# Editing a nanobody against an archaeal glutaredoxin domain-containing protein

## The sequences and the site

Target, an archaeal glutaredoxin domain-containing protein (possibly one domain of it): MDVTIYTKKDCDRCKAMKEFLNKYDISYTEKDIMNPEVGSELVKNDYITEHFCDENECIVITPVINIDGKWMYKEFFGINGFAEYRAKRFFNIG

Starting nanobody (VHH, 114 residues): QVQLVESGGGLVQVGGSLRLSCVVSGSIFYLSRIGWYRQAPGKRREMVADIKYNGKPNYAGSVKGRFTISRDNAKKTSYLQMNNVKPEDTGVYYCRLNSKESYWGQGTQVTVSS

Predicted structure:
Amino acid sequence: MDVTIYTKKDCDRCKAMKEFLNKYDISYTEKDIMNPEVGSELVKNDYITEHFCDENECIVITPVINIDGKWMYKEFFGINGFAEYRAKRFFNIG
Amino acid sequence: QVQLVESGGGLVQVGGSLRLSCVVSGSIFYLSRIGWYRQAPGKRREMVADIKYNGKPNYAGSVKGRFTISRDNAKKTSYLQMNNVKPEDTGVYYCRLNSKESYWGQGTQVTVSS
Repeated sequence: MDVTIYTKKDCDRCKAMKEFLNKYDISYTEKDIMNPEVGSELVKNDYITEHFCDENECIVITPVINIDGKWMYKEFFGINGFAEYRAKRFFNIG
Repeated sequence: QVQLVESGGGLVQVGGSLRLSCVVSGSIFYLSRIGWYRQAPGKRREMVADIKYNGKPNYAGSVKGRFTISRDNAKKTSYLQMNNVKPEDTGVYYCRLNSKESYWGQGTQVTVSS
């Protein structure tokens, strides 16, 4: 399972996701959207621009998650932020 | 703190060319729409061109085919190439960075002489 998370500084949702991944010993790659190469890659992706951007600004919400080539967010986050029960269900954690 | 600095303005003859630059600091430039606006004396500030984070440009009808907007994300810079300029292109040109808030530069004067 190839997990990549796209994060930024001072992101509570990013911290919660990383804490979960670390707690359950799930390996991941972290990419900082403050890095111009990372950000420029994301804004050229049609799925990202359709689901993670608005008219004026891209990446309006973090973290952006890619697992085995699939872009994800709602699988781990609800209206109140990080939803641990959704993450446990996704990663098959009992 | 976000800062925008325009440069490249000046005197240009009708039919001539001029290139404006806007250098942005203190922001995640490549994630935001950036644009150029202009204001002639006694007139309202109007959109000239803007360019989205994905590089898609948009132009006012009065400049389409004559002006080209571009961006260099590595240099955090937007360019406005003004070709075949007309007297009505005279004014102060401002760059604008759209994010959660709008940020403006101080402006650079373009004067088209006959």

All structures and binding outcomes here were computational estimates, and none was measured. Residues are numbered sequentially along each chain, not by an antibody scheme.

The target site combined helical residues, including Pro36, Gly39 and Val43, with two loop stretches, Ile33 to Asn35 and Cys53 to Cys58.

In the starting binder's first complementarity-determining region (CDR1), Ile28 rested on target Met34, while Tyr30 hydrogen-bonded to the backbone of target Ile33 and Met34. Binder Leu31 and Arg33 paired their backbones with target Cys58 and Asn56, respectively. Tyr53 of CDR2 lay across target Val43, Thr49 and the second loop, and Asn98 of CDR3 touched target Asn56. This design served as the first lead.

## p.Ile28Ser + p.Tyr30His + p.Asn98Phe

Predicted affinity rose sharply with these edits, and the variant became the current lead. Binder Ser28 still met target Met34, and Phe98 still met target Asn56. His30 kept the hydrogen bond to target Ile33 but now only packed against Met34, Pro36 and Gly39. Elsewhere, binder Asn73 and Ser99 gained hydrogen bonds to target Ser40 and Glu57, respectively. The nanobody may have settled more closely, although no single edit could be credited.

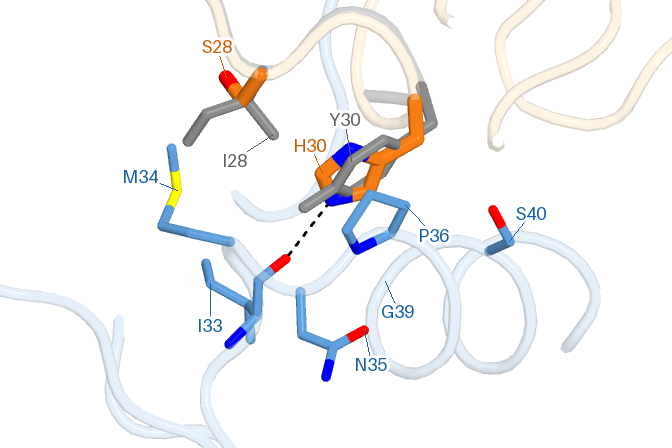
Binder p.Tyr30His + p.Ile28Ser near target Ile33, Met34 and Pro36, with old side chains gray, new ones orange and target residues blue. Throughout, dashed lines are the polar contacts of just the one model drawn; the discussion ignores those that don't recur across predictions.

## p.Ile34Val + p.Tyr53Ile + p.Asn98 restored (p.Phe98Asn)

This variant ranked far lower than the current lead and had no reliably modelled binding position. Binder Tyr53 had covered target Val43 and much of the second loop, hydrogen-bonding to the Asp54 backbone. Isoleucine has neither its ring nor its hydroxyl, a plausible cost, but removing binder Phe98 from target Asn56 could also have mattered.

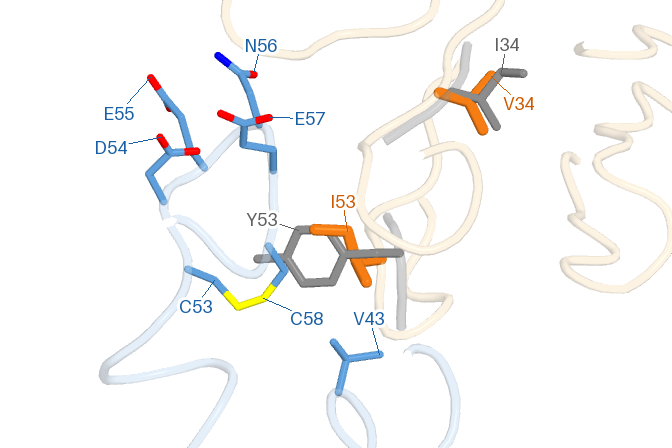
Binder p.Tyr53Ile + p.Ile34Val with target Val43 and Cys53 to Cys58.

## p.Asn54Gln

This CDR2 edit was predicted to be neutral and was not kept. Both side chains only grazed target Val43, so lengthening the amide by a methylene apparently changed little at the rim of the interface.

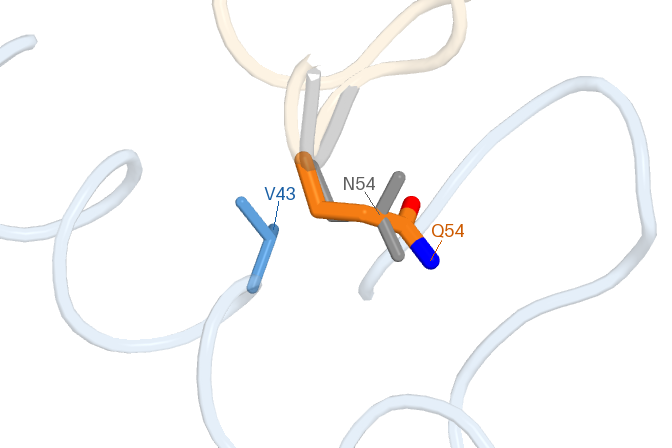
Binder p.Asn54Gln beside target Val43.

## p.His30Phe

Phenylalanine here was predicted to impair binding. Its ring still lay against target Met34, Pro36 and Gly39, but the hydrogen bond to the Ile33 backbone disappeared, as did that between binder Asn73 and target Ser40. Packing alone seemed insufficient where a polar ring could also satisfy the target backbone.

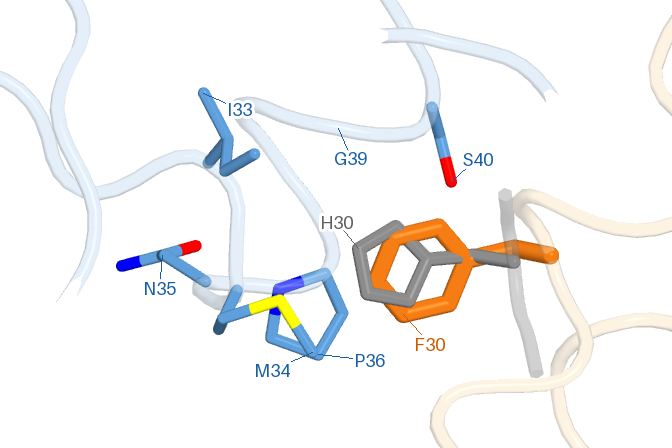
Binder p.His30Phe near target Ile33, Met34, Pro36 and Gly39.

## p.Ser28Ala + p.Ile34Val + p.Ser99Gln

This combination ranked higher and became the current lead. Binder Ala28 stayed against target Met34, Val34 made no lasting target contact, and Gln99 packed against target Glu57 where serine had hydrogen-bonded. These contacts did not explain the gain or show which edit supplied it.

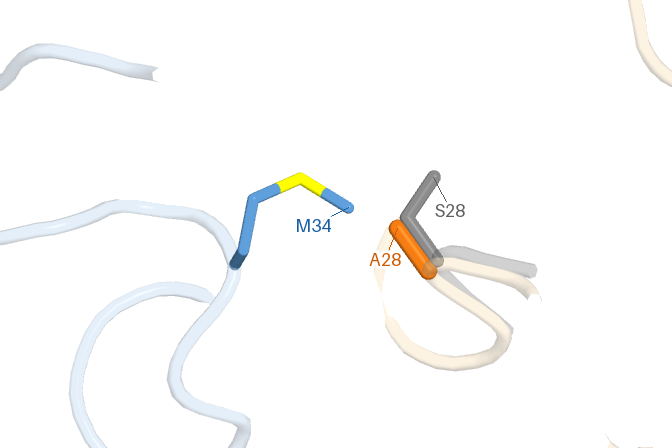
Binder p.Ser28Ala beside target Met34.

## p.His30Leu + p.Leu31Gln + p.Ser32His

Together these CDR1 edits were predicted to be strongly deleterious, and the complex could not be modelled with confidence. Leucine could not reproduce the side-chain hydrogen bonding of binder His30, while glutamine put a polar amide where Leu31 had lain against target Ile33 and Gly39. Either might have hurt, as might the added bulk at binder position 32.

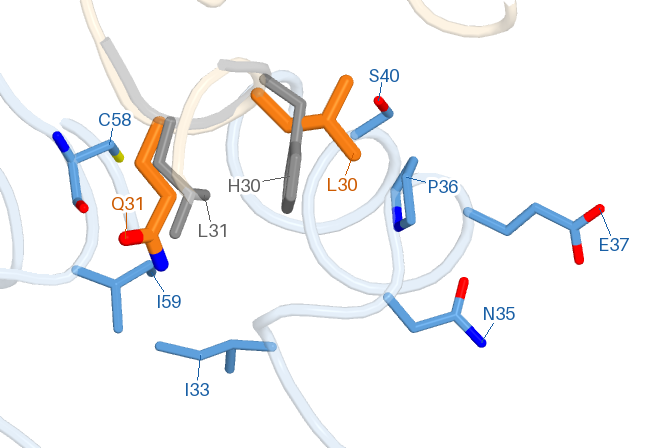
Binder p.Leu31Gln + p.His30Leu, overlaid on the earlier design's pose, near target Ile33, Pro36 and Cys58.

## p.Ser102Thr

Predicted affinity fell with this conservative CDR3 edit. Neither serine nor threonine touched the target consistently, so the contacts offered no explanation.

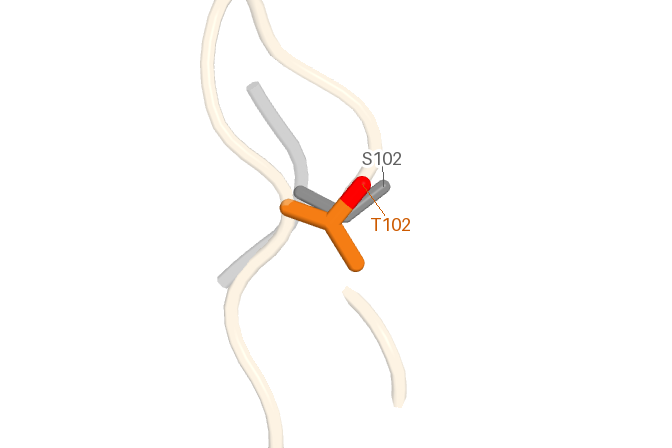
Binder p.Ser102Thr, with no target residue close enough to draw.

## p.His30Leu

Made alone, this edit ranked lower than the current lead. Binder Leu30 retained only the contact with target Pro36 and made no hydrogen bond to Ile33. Binder Ser27 replaced Ala28 against target Met34, and Leu31 gained packing on target Cys58, but Asn73 and Gln99 lost their contacts. As with phenylalanine, the result suggested that position 30 benefited from a side chain able to hydrogen-bond.

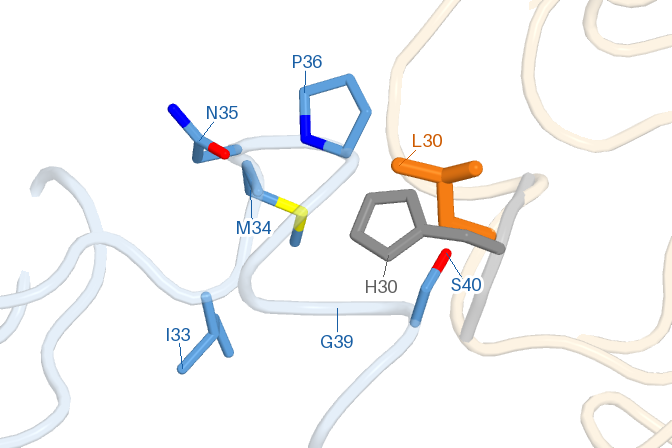
Binder p.His30Leu near target Ile33, Met34, Pro36 and Ser40.

## p.Asn54Leu

This substitution was predicted to impair binding severely. Leucine packed against target Val43, which asparagine had only brushed, and binder Leu31 gained contact with target Cys58. However, binder Tyr53 lost its packing on target Cys53 and Asn56, and Asn73 lost its bond to target Ser40. The new hydrophobic contact may have come at the price of unsettling more valuable ones.

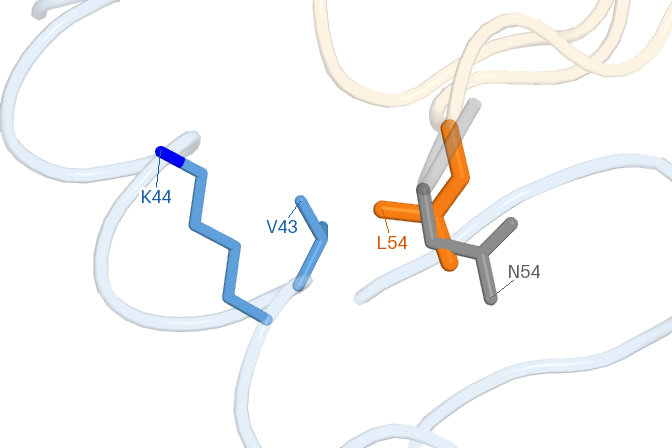
Binder p.Asn54Leu beside target Val43 and Lys44.

## p.Ser32Tyr

Tyrosine here left predicted affinity about the same, and the current lead stood. Serine had scarcely reached target Asn56 and Glu57, whereas the ring lay against Glu57. Meanwhile binder Gln99 lost that same residue, and Leu31 came away from target Ile33 and Gly39. Gains and losses plausibly cancelled.

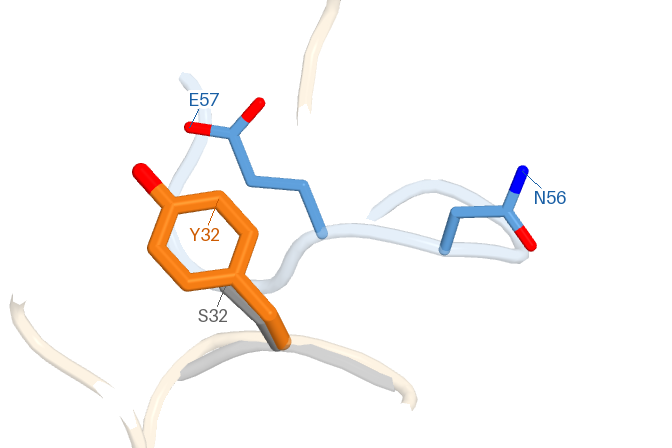
Binder p.Ser32Tyr beside target Asn56 and Glu57.

## p.Leu31Phe

This edit was predicted to be beneficial and was carried into the current lead. Binder Phe31 preserved leucine's packing on target Ile33 and Gly39 and its backbone hydrogen bond with Cys58, while adding packing on Val43, Cys58 and Val60. The larger ring probably filled the nonpolar space between helix and loop more completely. Binder Lys52 also gained contact with target Glu55, while Gln99 loosened from target Glu57.

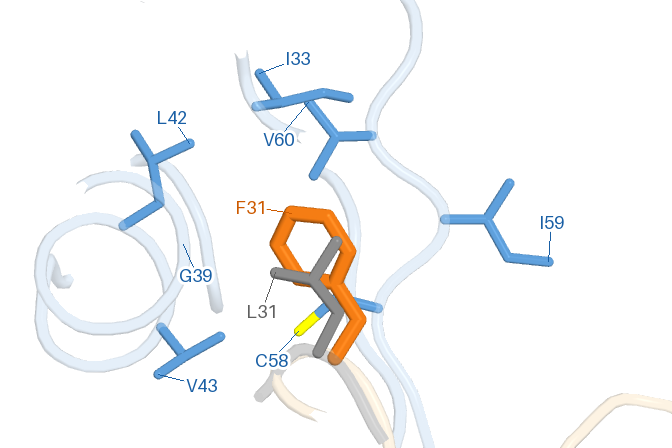
Binder p.Leu31Phe among target Ile33, Gly39, Val43, Cys58 and Val60.

## p.Phe31Ile + p.Tyr53Lys + p.Asn54Phe

Predicted affinity fell steeply for this variant, and no dependable binding arrangement emerged. It removed the binder rings at 31 and 53, both of which had met target Val43 and Cys58, and placed a bulky hydrophobe at 54, where leucine had already fared badly. Each edit was a plausible contributor.

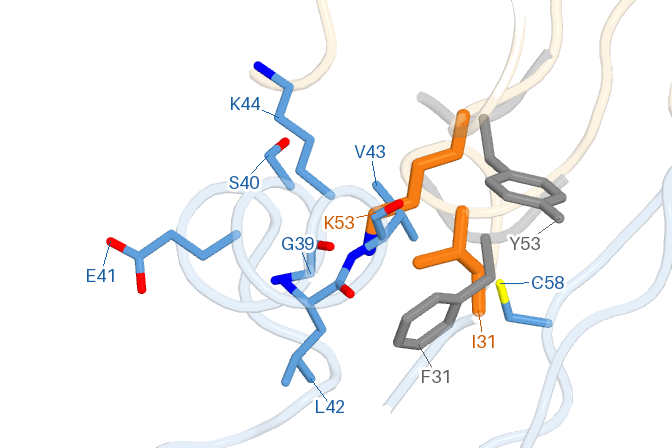
Binder p.Phe31Ile + p.Tyr53Lys, overlaid on the earlier design's pose, near target Gly39, Val43 and Cys58.

## p.Tyr53Gln + p.Pro57Thr + p.Phe98Asn

These edits ranked far below the current lead and left the nanobody's placement uncertain. Binder Pro57 had made no persistent target contact, but Tyr53 and Phe98 had both leaned on target Asn56. Smaller amides probably could not replace those broad surfaces, though losing proline's rigidity might also have altered CDR2.

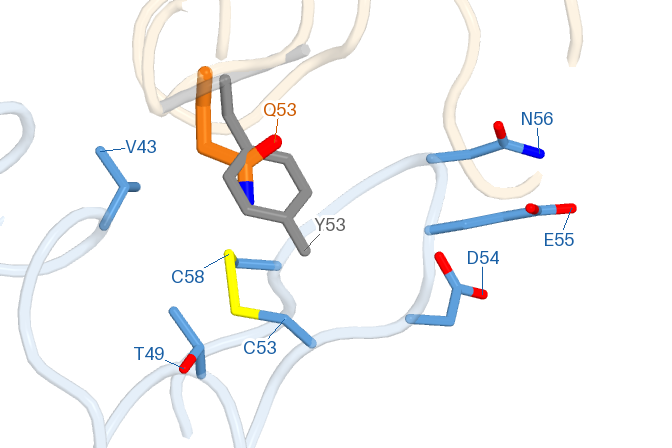
Binder p.Tyr53Gln, overlaid on the earlier design's pose, near target Val43, Cys53, Asp54 and Asn56.

## p.Phe31Val

This single edit was predicted to be strongly deleterious, with no trustworthy model of the complex. Valine is short and branches close to the backbone, so it probably could not span target Ile33, Val43 and Val60 as the ring had. Hydrophobic character alone appeared inadequate at binder position 31.

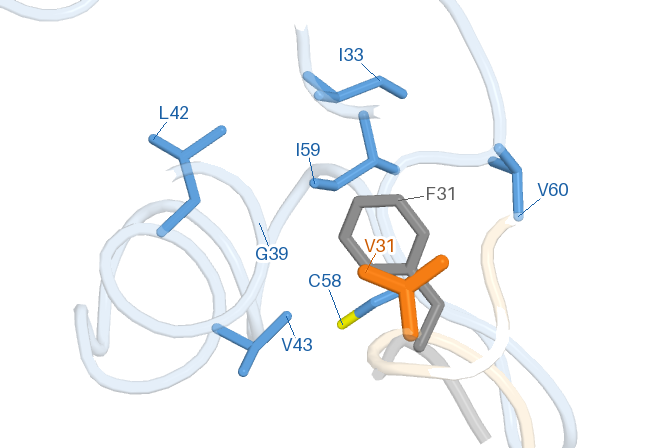
Binder p.Phe31Val among target Ile33, Val43, Cys58 and Val60.

## p.Phe31Ile + p.Ser32Asn + p.Tyr53Phe

This set was predicted to impair binding greatly. Binder Ile31 held on to target Cys58 but lost the rest of the ring's contacts, and Asn32 remained marginal. Phe53 packed as tyrosine had but, lacking the hydroxyl, made no bond to the target Asp54 backbone. The backbone bond from binder Lys100 to target Glu57 also vanished. The costs of lost packing and lost hydrogen bonds could not be separated.

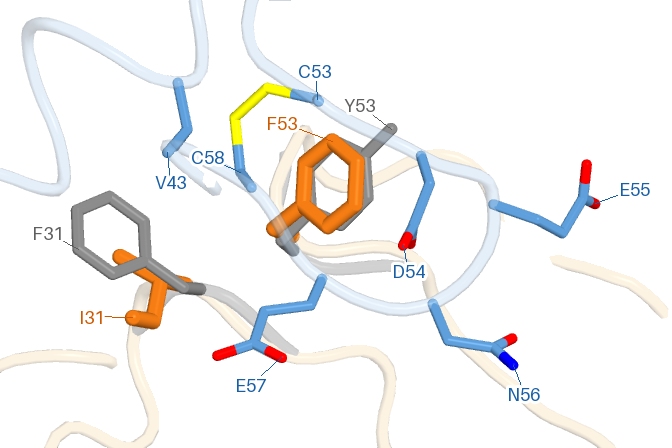
Binder p.Tyr53Phe + p.Phe31Ile with target Val43 and Cys53 to Cys58.

## p.Phe31Met + p.Ser32Ile + p.Phe98Tyr

The variant carrying these edits ranked much lower. Binder Met31 reached target Ile33, Gly39, Cys58 and Ile59 but missed Val43 and Val60. Ile32 packed against target Glu57, and Tyr98 stayed on target Asn56. Binder Asn73 and Lys100 lost their hydrogen bonds, and Tyr53 left target Cys53. A flexible chain may have been a poor substitute for the ring at 31, although that edit was not isolated.

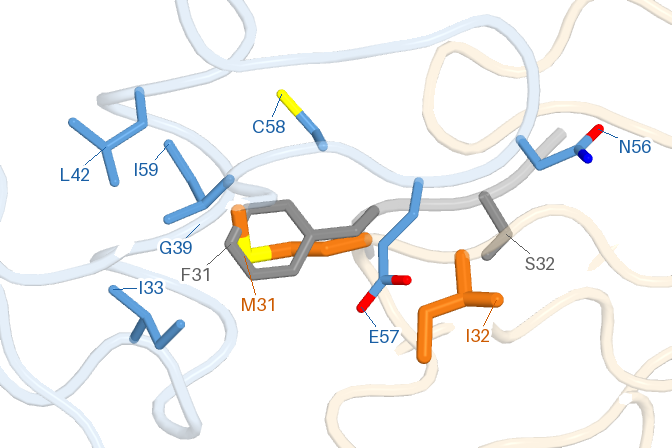
Binder p.Phe31Met + p.Ser32Ile near target Ile33, Gly39, Glu57 and Cys58.

## p.Asn54Ser + p.Phe98Ala + p.Gln99Asn

Predicted affinity dropped sharply, and the binding geometry was unresolved. Binder Asn54 and Gln99 had only skimmed the target, whereas Phe98 had rested on target Asn56. Losing that ring was a reasonable suspect, but position 54 had already proved sensitive despite its slight contact.

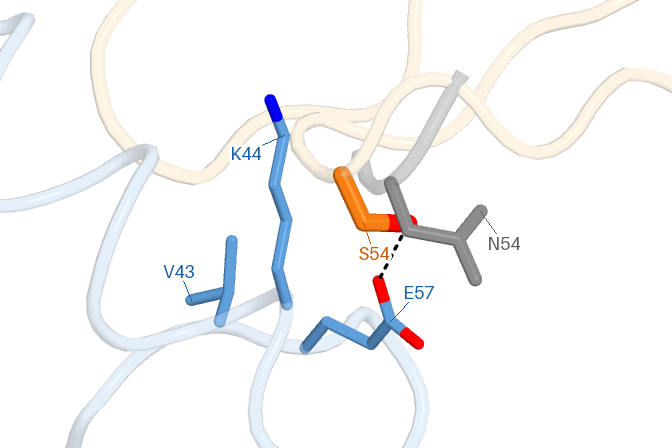
Binder p.Asn54Ser near target Val43, Lys44 and Glu57.

## p.Phe31Thr + p.Arg33Phe + p.Phe98Leu

This combination was predicted to be highly deleterious and yielded no convincing complex. Binder Arg33 had hydrogen-bonded to target Asn56 and the Glu55 backbone, which a phenylalanine side chain cannot do. The rings at binder positions 31 and 98 were removed too, so arginine's own contribution remained unknown.

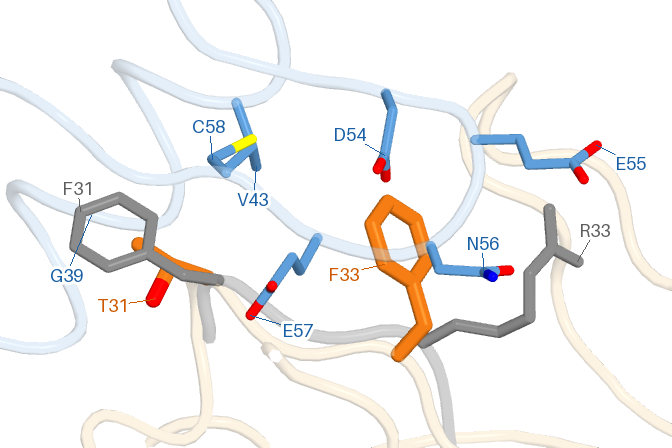
Binder p.Phe31Thr + p.Arg33Phe, overlaid on the earlier design's pose, near target Val43, Glu55, Asn56 and Cys58.

## The best design

Sequence of the highest-ranked design: QVQLVESGGGLVQVGGSLRLSCVVSGSAFHFSRVGWYRQAPGKRREMVADIKYNGKPNYAGSVKGRFTISRDNAKKTSYLQMNNVKPEDTGVYYCRLFQKESYWGQGTQVTVSS

Relative to the start, it carried p.Ile28Ala + p.Tyr30His + p.Leu31Phe + p.Ile34Val + p.Asn98Phe + p.Ser99Gln. It ranked far higher than the starting nanobody, and its interface was predicted with confidence.

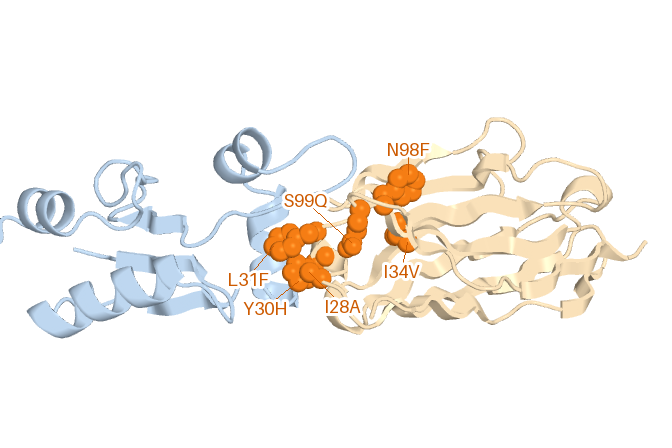
The whole final complex, with the target pale blue, the binder pale orange and side chains that differ from the start as orange spheres.

## What this target wanted from a binder

The predictions favored an interface built around CDR1, and single edits gave the clearest evidence there. Binder position 31 did best with a large aromatic side chain spanning target Ile33, Gly39, Val43, Cys58 and Val60. Position 30 did best with histidine, a polar ring that both packed and hydrogen-bonded to the target Ile33 backbone.

Along the target loop from Cys53 to Cys58, the favored design used binder Arg33 for hydrogen bonds, Tyr53 for its ring and hydroxyl, and Phe98 for packing, although these positions were only ever edited in combinations. Binder Ala28, Lys52, Lys100 and framework Asn73 supplied supporting contacts.

The predictions disfavored shrinking Phe31, making position 30 nonpolar, exchanging the amide at 54 for leucine and, for unclear reasons, placing threonine at 102. Added packing at binder positions 32 and 54 brought no predicted gain when established contacts were lost alongside it.